Engineer: The target is an AsnC/Lrp ligand binding domain-containing transcription regulator from unclassified Theionarchaea.

Target sequence: MHYELIAQCDPTERQHVIQEIEMSGGIIRDILEDQDKLLLFIEYNEYTQKKVHLLETLNNLVAQLGDAFTFPVPTA

Starting nanobody, numbered sequentially: QVQLQESGGGLVQPGGSLRLSCSASGSISSFDFLGWYRQALGKQRELVANIFGDGRTAYIDSVKGRFTISRDNAKNMVYLQMNSLKPEDTAVYFCNARPYEGGIFDLDDQYWGQGTQVTVSS

Analyst: All structures and binding outcomes here are computed predictions, not measurements.

Engineer: What does N50R+Y100E do to the nanobody?

Analyst: It is predicted to bind far worse. N50 in CDR2 only grazes target L32, L39 and F41, and Y100 in CDR3 grazes target P74. The variant has no reliable pose. Arginine's bulk and charge may not suit that nonpolar patch, but neither edit is isolated.

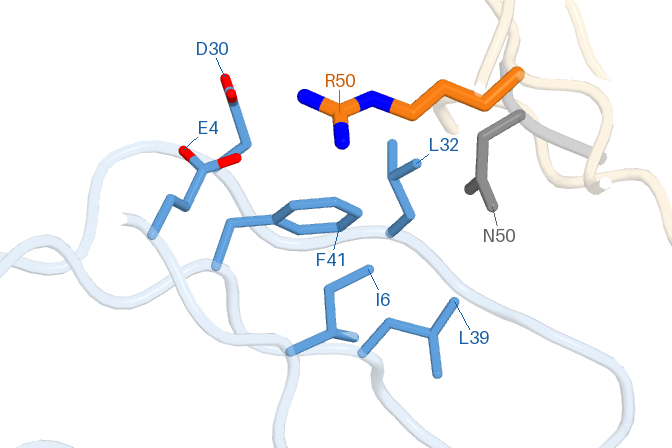
N50R (old side chain gray, new orange) is shown with target E4, I6, D30, L32, L39 and F41 (blue). In every panel, a dashed line is a polar contact in that particular model; the discussion ignores those that don't recur across predictions.

Engineer: And F33L+T57S?

Analyst: Predicted affinity falls. F33 in CDR1 rests against target I6 and F41, while T57 hardly reaches target E33 and D34. Losing the aromatic ring is a plausible cause, though the variant's contacts are uncertain.

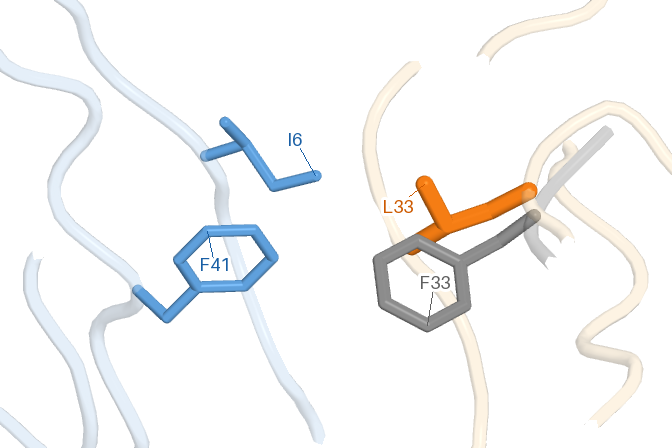
F33L is shown with target I6 and F41.

Engineer: What about G53L+L107R?

Analyst: Predicted binding is essentially unchanged, so the starting design stays. G53 skims target A76, and L53 finds no lasting contact. R107 in CDR3 keeps leucine's backbone hydrogen bond to target H2 and its packing on H2, Y3, E4 and E43. It adds salt bridges to target E4 and E43, perhaps offset by the like charge of target R29 and contacts lost elsewhere.

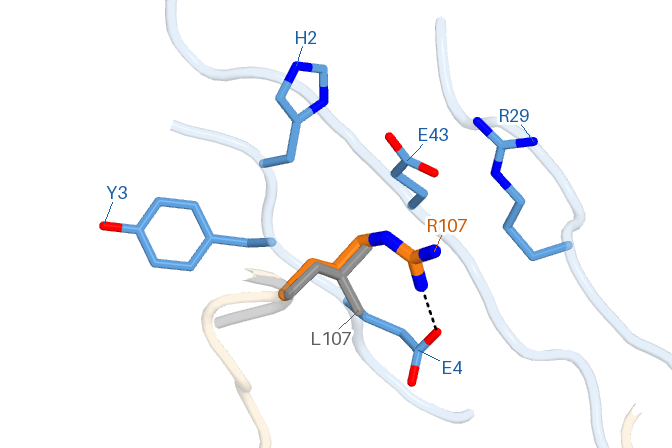
L107R is shown with target H2, Y3, E4, R29 and E43.

Engineer: How does A58V+R98W fare?

Analyst: Predicted binding is greatly reduced, with no dependable pose. A58 in CDR2 nestles against target L32, D34 and L39, and R98 in CDR3 forms a salt bridge with target E4. Valine may crowd its site, and tryptophan cannot supply the charge.

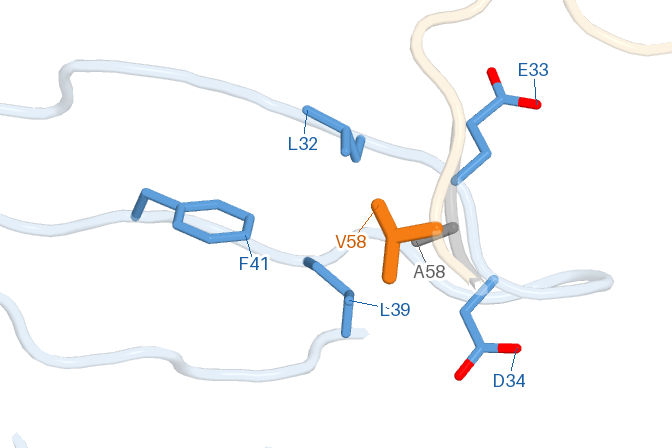
A58V is laid onto the earlier pose beside target L32, D34 and L39.

Engineer: And G103D alone?

Analyst: It is expected to hurt badly. G103 in CDR3 lightly touches target E4, L5, I6 and P74. The variant cannot be placed confidently, but an acid near target E4 could be repelled.

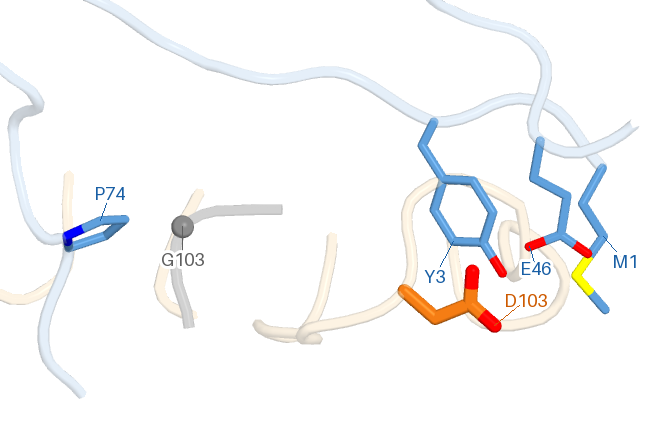
G103D is laid onto the earlier pose with target M1, Y3, E46 and P74.

Engineer: What happens with L107P?

Analyst: Predicted affinity falls sharply, and no clear pose emerges. Proline lacks an amide hydrogen and restricts the backbone, so it probably disrupts L107's backbone pairing with target H2.

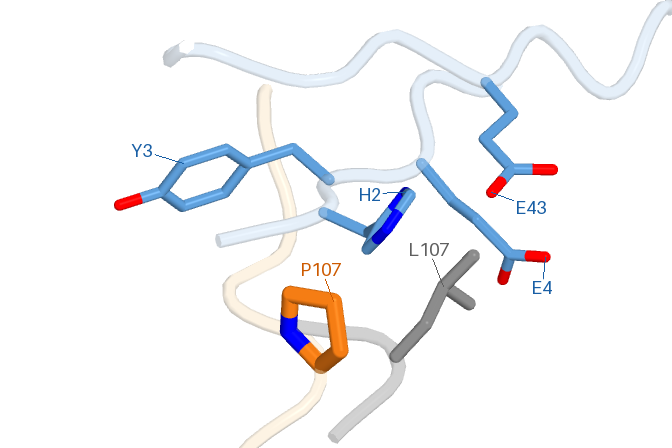
L107P is shown with target H2, Y3, E4 and E43.

Engineer: And A58T?

Analyst: It is predicted to bind worse. T58 still meets target D34 and L39 but loses L32. Binder L47 and Y59 also lose backbone hydrogen bonds to target D30 and E33, suggesting that the branched side chain pushes this strand away.

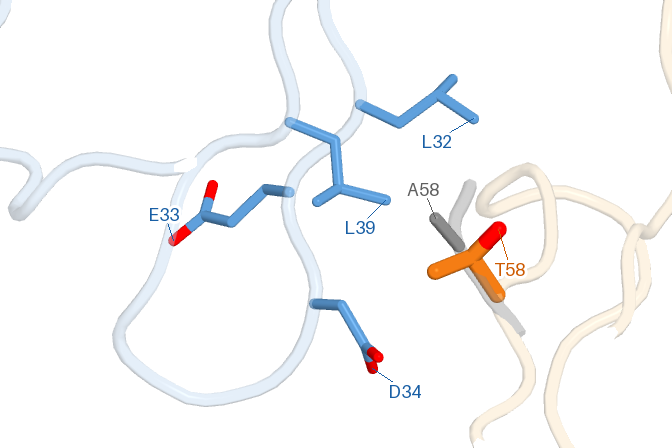
A58T is shown with target L32, E33, D34 and L39.

Engineer: What about D32N+P99K+G103P?

Analyst: Predicted binding is improved, making this the best design so far. N32 in CDR1 keeps its contact with target T75 and adds packing and a hydrogen bond to the backbone of P74. P103 reaches target F71, while position 99 still has no stable contact. Either gain could contribute, but the trial cannot separate the edits.

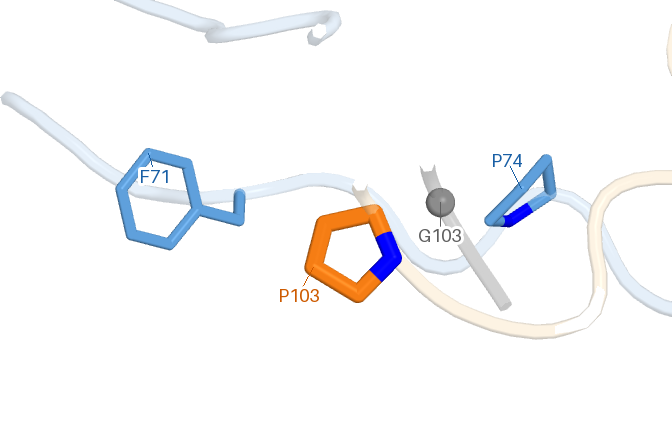
G103P is shown with target F71 and P74.

Engineer: From there, what does D108Y do?

Analyst: It is predicted to bind far worse, with no trustworthy pose. D108 in CDR3 only brushes target H2, so the contacts do not explain this.

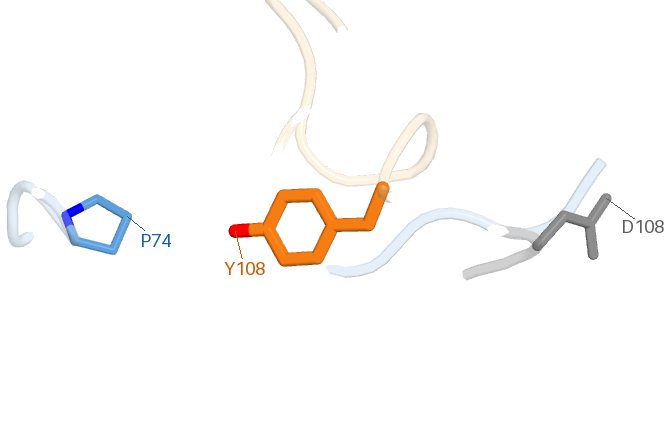
D108Y is laid onto the earlier pose with target P74.

Engineer: And F52Y+T57N+L107H?

Analyst: Predicted affinity falls steeply, leaving the pose uncertain. F52 in CDR2 lies against target I6, L39 and P74, L107 holds the target's first strand, and T57 is peripheral. A hydroxyl among nonpolar neighbours at 52, or a rigid ring at 107, may be responsible.

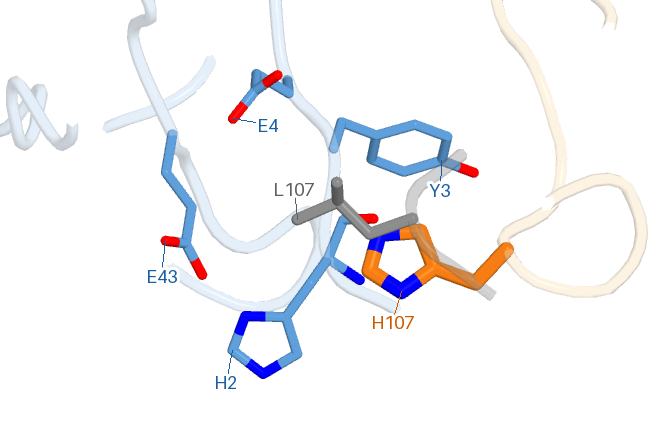
L107H is laid onto the earlier pose beside target H2, Y3, E4 and E43.

Engineer: How about Y100R+P103I?

Analyst: Predicted binding is about the same, and neither edit is kept. Y100 contacts target I6 and P74. R100 retains I6 and forms a salt bridge and hydrogen bond with target E4, while I103 adds target L5 to F71. These extra contacts bring no evident benefit.

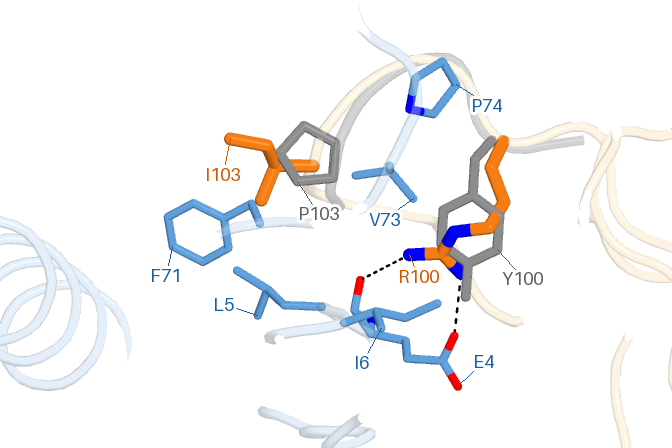
Y100R+P103I is shown with target E4, L5, I6, F71 and P74.

Engineer: And P103G+F105L?

Analyst: Predicted affinity rises, and this becomes the best design so far. Restoring glycine gives up target F71, while L105 preserves the backbone hydrogen bond to target E4. Binder N32 and F52 gain contacts with target T75, and binder R56 with target P74. A more flexible, less bulky loop may let the nanobody settle differently.

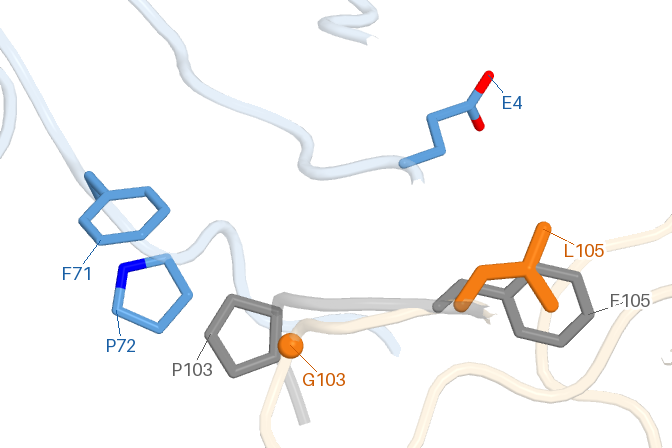
P103G+F105L is shown with target E4, F71 and P72.

Engineer: What does R56K do?

Analyst: It is expected to hurt. R56 in CDR2 forms a salt bridge with target D34 and a hydrogen bond to the backbone of P74, whereas lysine scarcely reaches D34. Arginine's reach and multiple donors seem to matter beyond its charge.

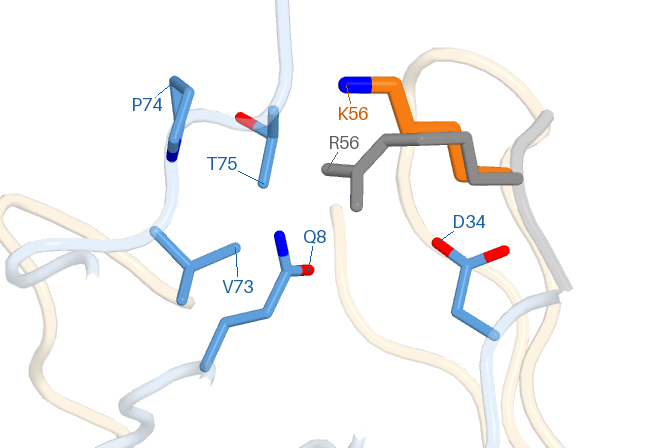
R56K is shown with target Q8, D34 and P74.

Engineer: And N32L+Y59T+D106S?

Analyst: Predicted binding is much reduced. Beforehand, N32 hydrogen-bonds to target T75, Y59 pairs backbones with target E33, and D106 leans on target Y3. Leucine has no polar side chain to bond with, but without a reliable pose the cause stays open.

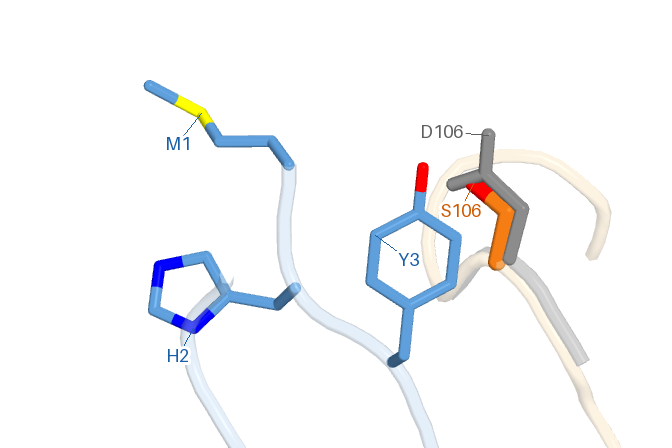
D106S is shown with target M1, H2 and Y3.

Engineer: What about N32H+D54F?

Analyst: It is predicted to bind worse. H32 loses asparagine's hydrogen bond to target T75. F54 lies against target T75 and A76, but the backbone bonds from binder positions 53 and 54 to those residues disappear. Packing apparently does not replace hydrogen bonding along this tail.

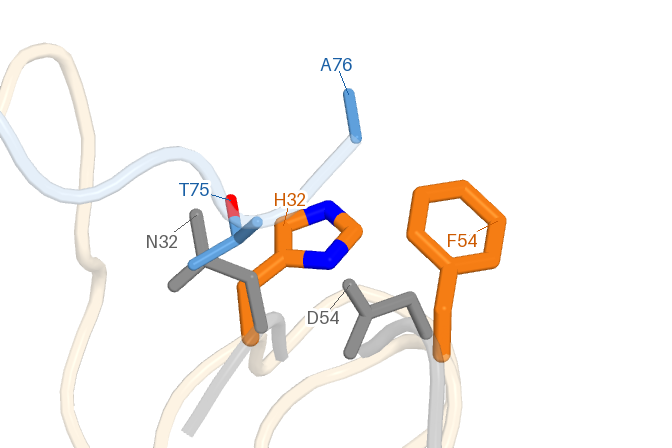
N32H+D54F is shown with target T75 and A76.

Engineer: How does F33L+R56I+A58L fare?

Analyst: It is predicted to bind far worse, with no settled pose. F33 rests on target F41, R56 bonds to target D34 and P74, and A58 sits against target L32, D34 and L39. Isoleucine cannot make arginine's polar bonds, and leucine may be too large at 58 and a poor substitute for the ring at 33. Any of these could contribute.

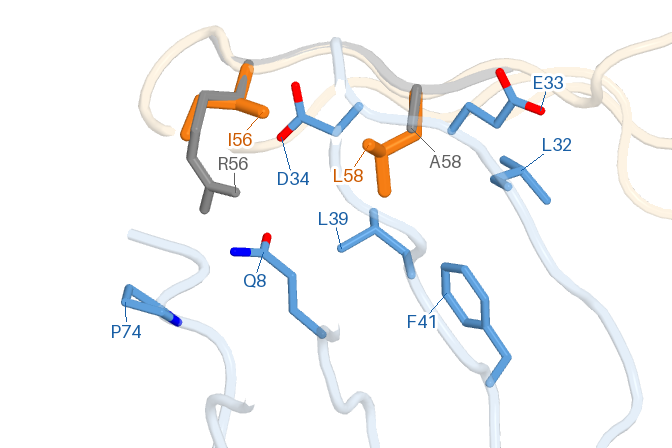
R56I+A58L is laid onto the earlier pose beside target Q8, L32, D34, L39 and P74.

Engineer: And T57R+Y100F+L107Y?

Analyst: Predicted affinity falls. Position 57 stays marginal. F100 still packs against target I6 and T75 but loses tyrosine's hydrogen bond to E4. Y107 retains only packing with target H2, suggesting that its ring fits poorly, though the edits' shares are unknown.

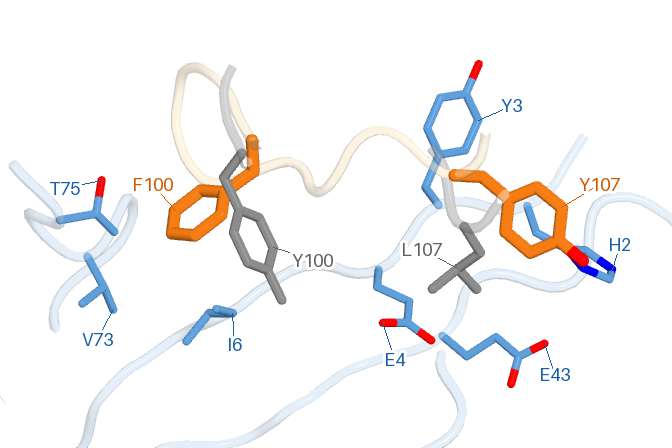
Y100F+L107Y is shown with target H2, Y3, E4, I6, E43 and T75.

Engineer: What does N50G do?

Analyst: It is predicted to bind better, and the edit is kept. N50 skims target L32, L39 and F41, and G50 skims only L32. Binder R56 trades its hydrogen bond to target P74 for one to Q8 and settles against D34 and L39, although binder A58 and I60 lose some packing. Removing a polar side chain from this nonpolar patch may ease the fit.

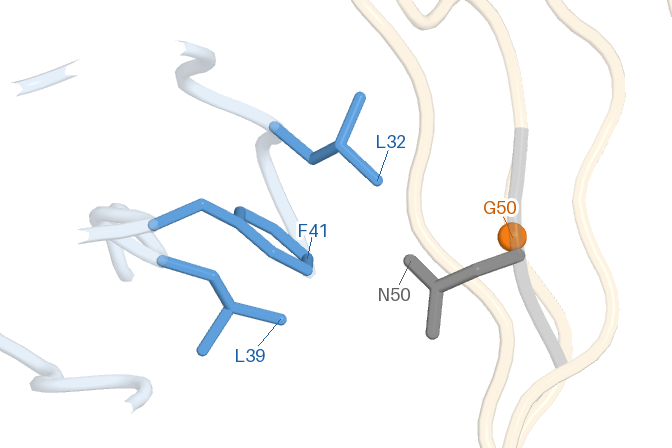
N50G is shown with target L32, L39 and F41.

Engineer: Which design is best overall?

Analyst: The one carrying D32N+N50G+P99K+F105L. It is predicted to bind far better than the starting nanobody, with a confidently modelled interface.

Final sequence: QVQLQESGGGLVQPGGSLRLSCSASGSISSFNFLGWYRQALGKQRELVAGIFGDGRTAYIDSVKGRFTISRDNAKNMVYLQMNSLKPEDTAVYFCNARKYEGGILDLDDQYWGQGTQVTVSS

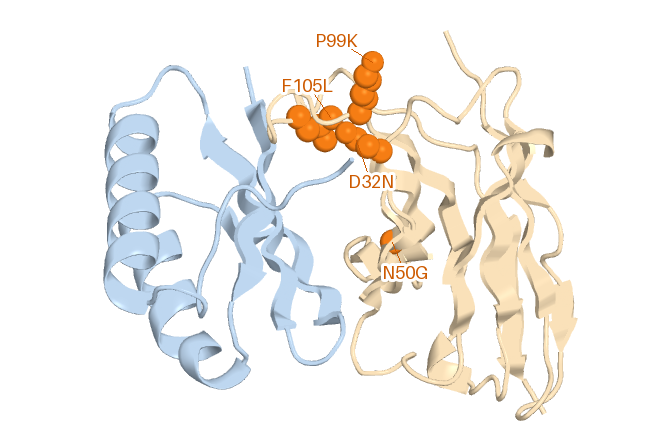
The final complex is shown with the target pale blue, the binder pale orange and the side chains that differ from the start as orange spheres.

Engineer: What does this target want from a binder?

Analyst: The predictions favor backbone pairing with two target strands: binder 105 and 107 with target E4 and H2, and binder 59 with target E33. Leucine suits 105 and 107. Nonpolar binder F33, L47 and F52 cover target I6, L32, L39 and F41, with small residues favored beside them, glycine at 50 and alanine at 58. Binder R56, K64 and R98 meet target D34, E33 and E4, while binder N32 and Y100 hydrogen-bond to target T75 and E4.

Single edits argue against lysine at 56, threonine at 58, aspartate at 103, proline at 107 and tyrosine at 108. Combined edits suggest, less firmly, avoiding bulk at 50 and 58, rings at 107 and loss of the ring at 33.